Client: The target is an ATP-binding cassette domain-containing protein from Actinomycetes, possibly just one domain of it.

Target: ARGGRPAQGLRSHIGMVLQDTWLFGGTIAENISYGAPAGTSMDRIVEAARATHVDRFVRTLPDGYDTVIDDEGSNVSVGEKQLITIARAFLAEPEILVLDEATSSVDTRTEVLIQQAMGRLRTGRTSFVIAHRLSTIRDADVILVMESGRIVEQGTHDGLLAAQGAYARLYEAQFAEPVAEQA

Starting minibinder: QNYGSMIFKINAGGGMSSEEEIKKILKEIAKILQKAIEEEEDEDDDDEERRIRKRFLKRLASALEAILQ

Backbone model:
Amino acid sequence: ARGGRPAQGLRSHIGMVLQDTWLFGGTIAENISYGAPAGTSMDRIVEAARATHVDRFVRTLPDGYDTVIDDEGSNVSVGEKQLITIARAFLAEPEILVLDEATSSVDTRTEVLIQQAMGRLRTGRTSFVIAHRLSTIRDADVILVMESGRIVEQGTHDGLLAAQGAYARLYEAQFAEPVAEQA
Amino acid sequence: QNYGSMIFKINAGGGMSSEEEIKKILKEIAKILQKAIEEEEDEDDDDEERRIRKRFLKRLASALEAILQ
């Protein structure tokens, strides 16, 4: 079952990989090919799944790519959901990626696989990333700070630190306490 | 409202960072978000999580348009 979601009307200009990943009631193959052109071959689907570490766990399932995911995605783990949505974006080849860097709720090995898959996905594409790891933000071309639904600052890392505004406060608060222990 | 205080980073695929190139990228992102929101509304159902995501995308698109003035 497809869980009541109609066929996508988008031309897949935006690939989204968010922490609250959305999968619909349908097969794994159908979820991966969401947003891809009609008639996308199974070979293309498997290729995307292999590039993003989905194929490995799918091979452990009795029905493989024909495995049906329920509407809540309760029969796949949080990490598996995220890998499937990365494969979806990889296959669709969108013009712009919207990504969430969040890595909570998954084990360390799955986190590594997700970061590798996201790295492959971002190569050569424009990305808009919800930043949770401020230690990696310095290389951004543009940083936006949003508060209460409004963008209150924009600029580079160095420029925003020099301005001593919202970004500087958020960055210094996070950087001042990273050694407080992650126990 | 799941996105109260947030930091976003943008990387252009070609590594360009002139102020005019950044504005072009932000304008394109806002346009594509708006188009995606319009298409999703035509096919929407009663999923609460999808509604929250759509509202976030609407506010993001509006916020981007506001800074492009």

What is the site like?

Consultant: The binder's strand pairs with target strands on both sides, around Val129 and Leu144, while its two helices cover a hydrophobic surface including the target's Ile14, Ile96 and Phe128. All structures and binding effects here are predictions from modelled interfaces, not measurements.

Client: Binder Lys9 forms a salt bridge with target Glu101 and hydrogen-bonds to Thr136 and Val129. Binder Glu43 grazes target Gln8, and binder Phe56 rests on target Met146. Would K9N+E43Q+F56Y bind any differently from the start?

Consultant: Yes, more weakly, by prediction, and no reliable bound structure emerges. Losing lysine's charge may matter, but the mutations' effects can't be separated. The start remains the working design.

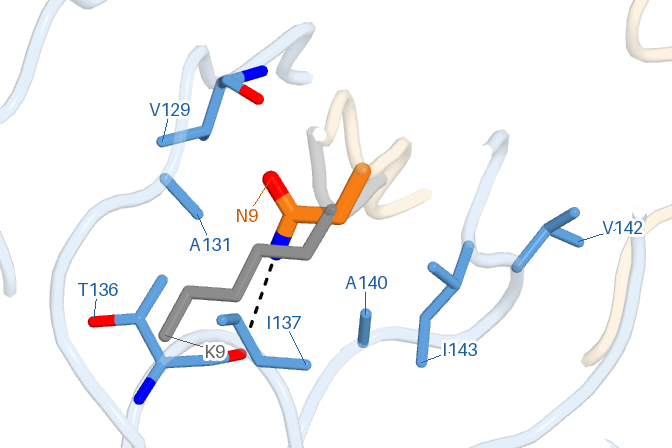
K9N near target Val129, Thr136 and Ala140, with the old side chain gray, the new one orange and target residues blue. Each close-up shows one of several predicted models, with close polar atoms joined by dashes; the description keeps to bonds found in a majority of the models.

Client: Lys9 also packs against the target's Val129, Ala131 and Ala140, close to the like-charged Arg122. Does the K9W variant hold on more tightly?

Consultant: Seemingly not; its predicted grip loosens and its placement is uncertain. Tryptophan, like asparagine, cannot form the salt bridge, so this spot probably suits a long, positive side chain. Lys9 stays.

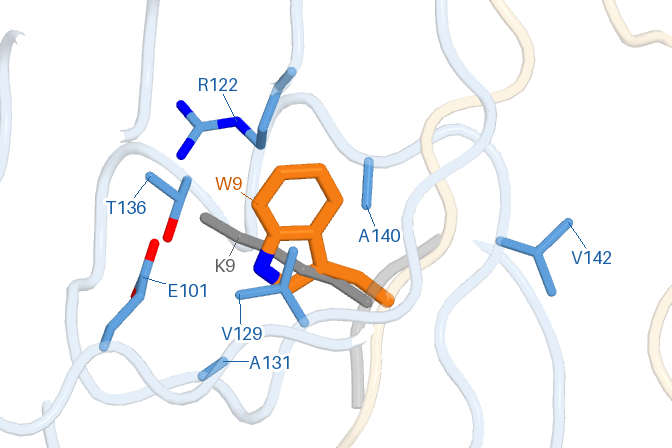
K9W among target Glu101, Arg122, Val129 and Thr136.

Client: Binder Gly4, in a loop, shares a backbone hydrogen bond with target Ser148. What happens to binding with G4S?

Consultant: It likely stays put. Serine only brushes the target's Met146 to Ser148 and loses that bond, which suggests the bond contributes little. Gly4 stays.

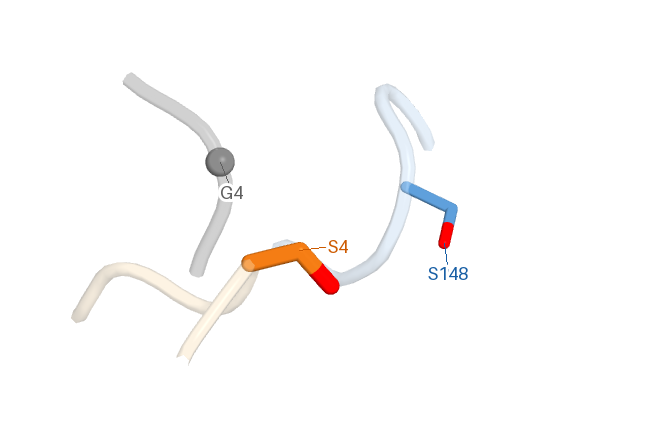
G4S beside target Ser148.

Client: Glu28, on the binder's first helix, just grazes target Ile96. Would you call E28Q a stronger or weaker binder?

Consultant: Neither; it is predicted to be comparable. Glutamine finds no lasting contact, so removing the charge apparently gains little by itself. The working design is unchanged.

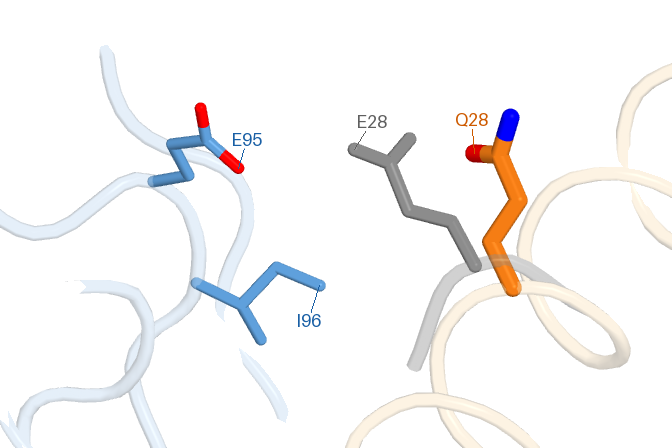
E28Q near target Glu95 and Ile96.

Client: Binder Ser5 lightly touches target Met146 and Glu147, binder Gly13 skims the target's Gly124 to Thr126, and binder Leu33 packs against target Ile14. What does S5N+G13P+L33F do to affinity?

Consultant: It raises predicted affinity greatly. Asn5 hydrogen-bonds to the target's Ser148 backbone and lies against Glu147 and Leu170. Pro13 settles on target Gly124 and Arg125, perhaps stiffening its own loop. Phe33 spans the target's Ile14, Val98 and Phe128, plausibly filling that hydrophobic patch better. No single mutation can take the credit, and all three enter the working design.

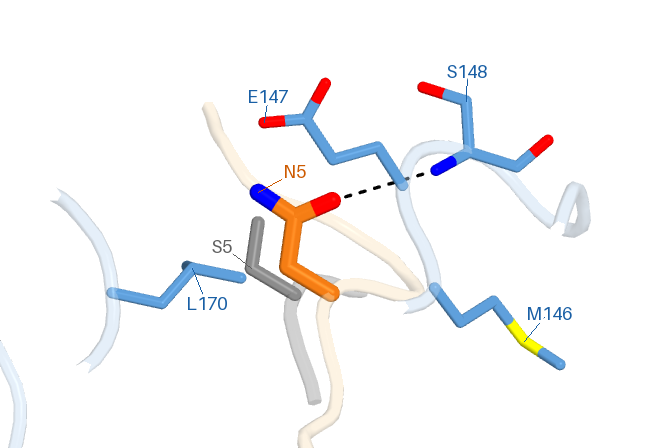
S5N beside target Met146, Glu147, Ser148 and Leu170.

Client: Binder Asn11 hydrogen-bonds to the backbones of target Ser127 and Asp139 and touches Ala140. Would N11H bind any differently from the working design?

Consultant: Yes, more weakly in the model. Histidine keeps the Ser127 pairing and packs against Asp139 and Ala140, but the Asp139 hydrogen bond disappears, as does binder Lys9's bond to target Thr136. The ring probably fits this polar spot less well than the small amide, so Asn11 stays.

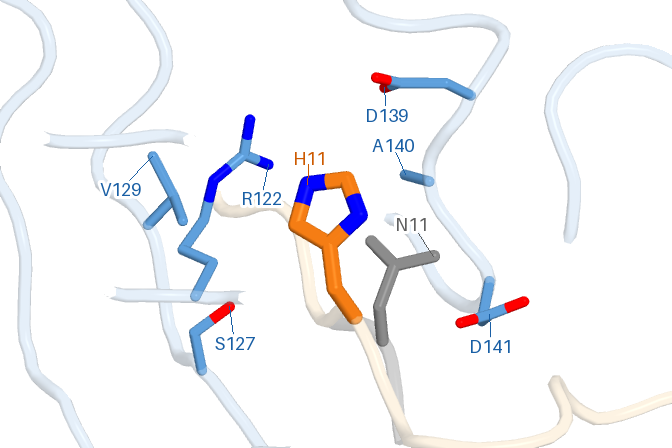
N11H among target Arg122, Ser127, Asp139 and Ala140.

Client: Glu48, on the binder's second helix, leans on target Trp22. Does the E48D variant hold on more tightly?

Consultant: Seemingly not; its modelled grip stays similar. The shorter aspartate loses Trp22, and binder Glu49 loses its salt bridge to target Arg88. These contacts may be dispensable, or offset by new packing from the first helix. Glu48 stays.

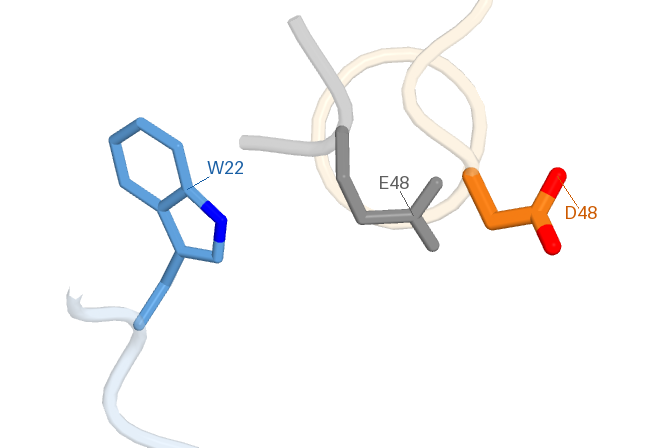
E48D beside target Trp22.

Client: Binder Arg50 makes glancing contact with target Tyr34. What happens to binding with R50F?

Consultant: It likely holds level. Phenylalanine packs against the target's Pro6, Ala7 and Leu10, but binder Glu48 and Glu49 lose packing on target Trp22 and Tyr34. The gains and losses may cancel, and Arg50 stays.

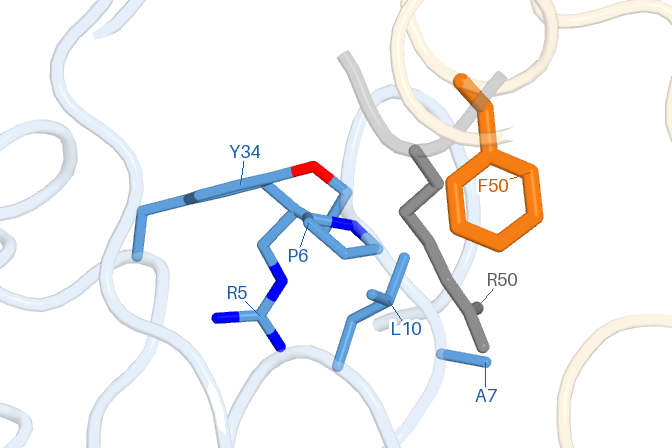
R50F near target Pro6, Ala7, Leu10 and Tyr34.

Client: Binder Phe8 sits among target Phe128, Ile130, Leu144 and Met146. Binder Ile22 touches target Val142, and binder Ile32 meets target Ile14, Glu95 and Ile96. Is F8K+I22W+I32W a stronger or weaker binder?

Consultant: Much weaker, as computed, with no trustworthy docked arrangement. Burying lysine among hydrophobic residues would be costly, and the tryptophans could crowd the interface, but their shares are unknown. None is kept.

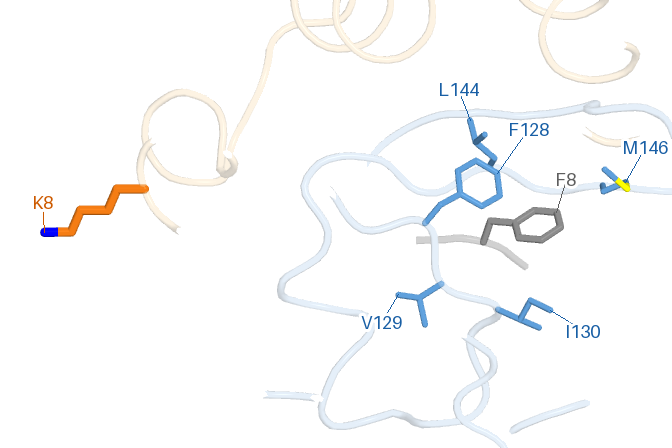
F8K, with the variant laid onto the earlier design's pose, among target Phe128, Ile130, Leu144 and Met146.

Client: Binder Ala12, just past the strand, hydrogen-bonds through its backbone to target Asp141. What does A12I do to affinity?

Consultant: It lowers predicted affinity. The bond survives, but isoleucine adds no packing of its own, and binder Met16 slips off target Val142. A branched side chain may disturb this loop, so Ala12 stays.

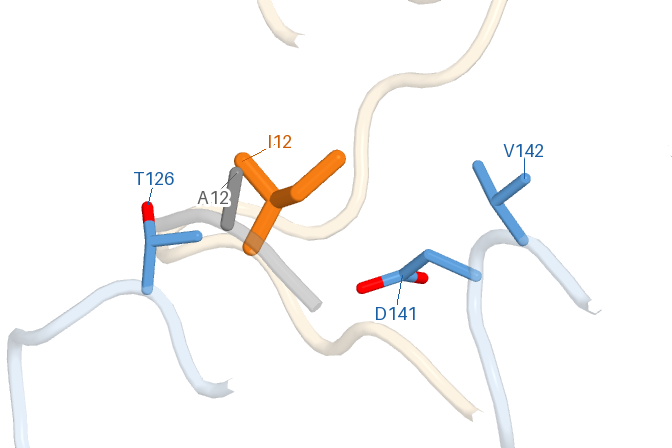
A12I near target Thr126, Asp141 and Val142.

Client: Binder Ile10 packs against target Phe128 and Leu144, with backbone bonds to Asp141 and Val142. Would I10W bind any differently?

Consultant: Yes, far more weakly by prediction, and the complex cannot be modelled with confidence. Tryptophan is hydrophobic too, but is probably too large to fit while the strands stay paired. Ile10 stays.

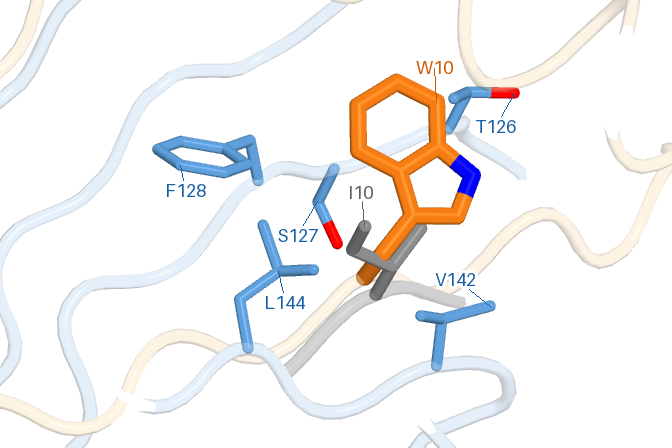
I10W among target Thr126, Phe128, Val142 and Leu144.

Client: In the working design, binder Gly4 only skims the target's Met146 to Gly149. Does the G4W variant hold on more tightly?

Consultant: Seemingly not; the expected grip is similar. Trp4 lies against target Ser148 and makes backbone bonds with it and Glu147, while some packing elsewhere is lost. With serine also neutral, this position looks tolerant. Gly4 stays.

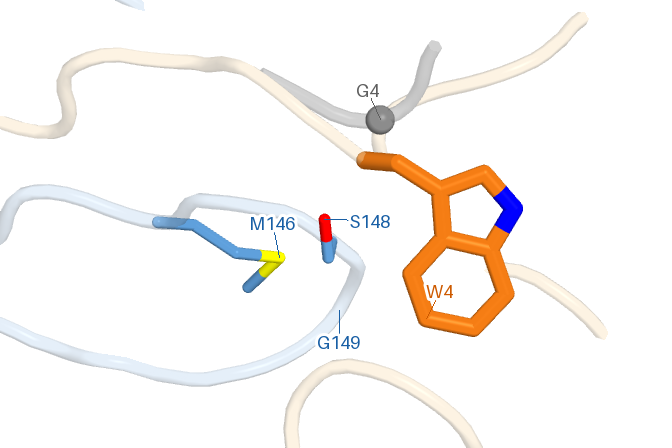
G4W beside target Met146, Ser148 and Gly149.

Client: Binder Phe8 packs on target Phe128, Ile130, Leu144 and Met146, and binder Phe33 on target Ile14, Val98 and Phe128. Binder Glu49 contacts the target's Trp22, Tyr34 and Arg88. What happens to binding with F8L+F33A+E49T?

Consultant: It likely drops sharply, and no dependable binding mode appears. Shrinking both aromatics could hollow out the hydrophobic interface, and threonine cannot keep the Arg88 salt bridge. The blame can't be divided, and none is kept.

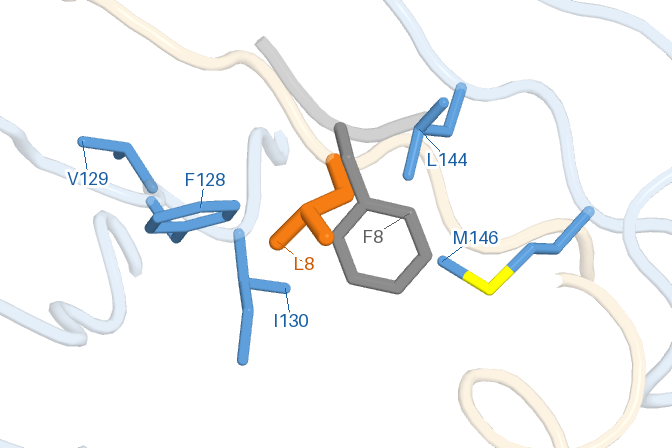
F8L among target Phe128, Ile130, Leu144 and Met146.

Client: Binder Gly15, in the loop after the strand, brushes target Asp141. Would you call G15H stronger or weaker?

Consultant: Weaker, according to the prediction. Histidine makes no stable contact, and binder Met16 loses target Asp141 and Val142. The loop may need glycine's conformational freedom, so Gly15 stays.

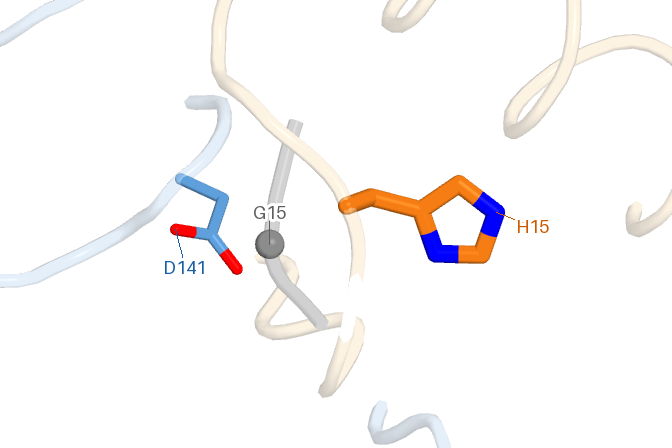
G15H near target Asp141.

Client: Binder Glu28 now has no persistent contact with the target. What does E28K do to affinity?

Consultant: It raises computed affinity. Lysine forms a salt bridge with target Glu95 and packs against it and Ile96. Since neutral glutamine made little difference earlier, the gain probably comes from adding a long, positive side chain rather than just removing an acid. Lys28 joins the working design.

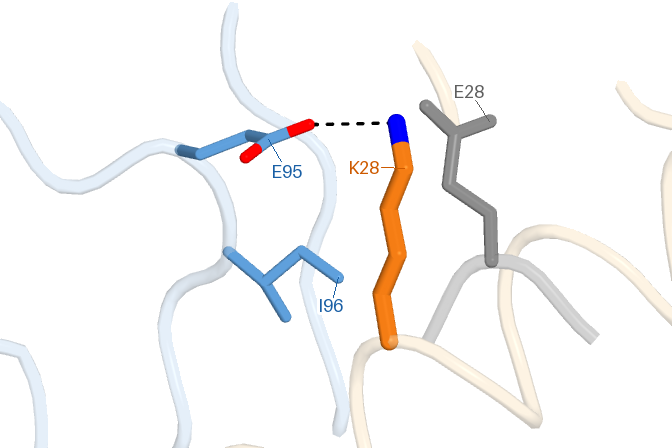
E28K beside target Glu95 and Ile96.

Client: Binder Ile29 packs against target Ile96 and Phe128. Would I29S bind any differently from the updated working design?

Consultant: Yes, more strongly in the model. Serine keeps only Phe128, but binder Phe33 now reaches target Ile96, binder Leu26 reaches target Phe128, and binder Ile10 regains target Val142. A smaller residue may let the helix settle differently, though other packing is lost and the contacts don't fully explain the gain. Ser29 is kept.

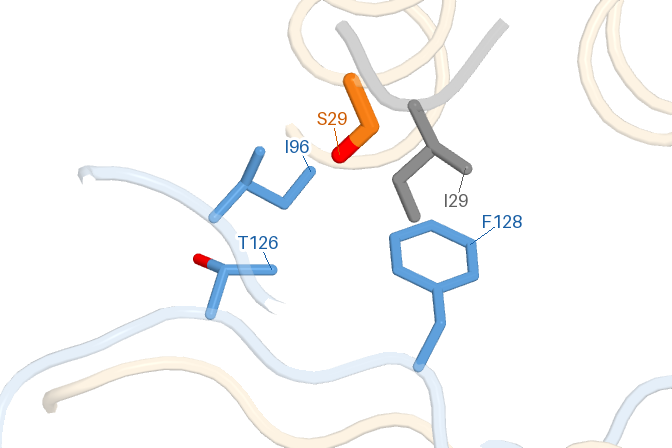
I29S near target Ile96, Thr126 and Phe128.

Client: Which design comes out best overall?

Consultant: The one carrying S5N+G13P+E28K+I29S+L33F. It is predicted to bind far better than the start, with a confidently modelled interface.

Final sequence: QNYGNMIFKINAPGGMSSEEEIKKILKKSAKIFQKAIEEEEDEDDDDEERRIRKRFLKRLASALEAILQ

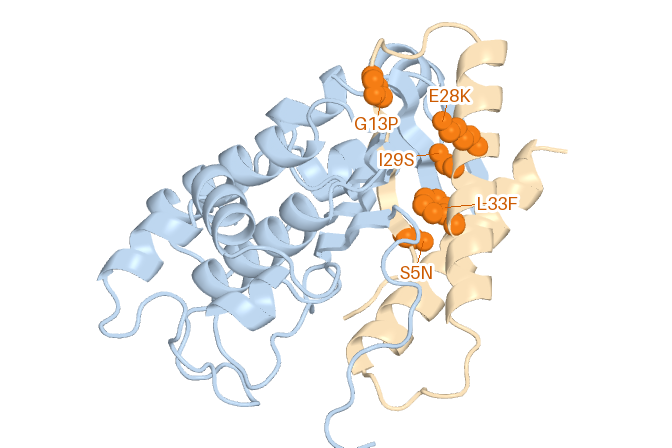
The whole final complex, with the target pale blue, the binder pale orange and side chains that differ from the start as orange spheres.

Client: So what does this target want from a binder?

Consultant: The predictions favor a strand, binder Met6 to Asn11, paired with target strands on both sides. On one face, binder Phe8 and Ile10 fill the hydrophobic surface around target Phe128, though only Ile10 is tested alone. On the other, binder Lys9 supplies a positive charge for target Glu101, and binder Asn11 a compact amide for the target's Asp139 backbone.

On the first helix, they favor a positive residue at binder position 28 for target Glu95, and a small serine at 29. The binder's Asn5, Pro13 and aromatic Phe33 are supported as a group. Binder positions 4, 48 and 50 tolerate the changes tried without predicted gain.

They argue against removing Lys9's charge, putting large rings at binder positions 10 or 11, adding bulk at loop positions 12 or 15, and combinations that shrink the interface aromatics or put a charge in their place.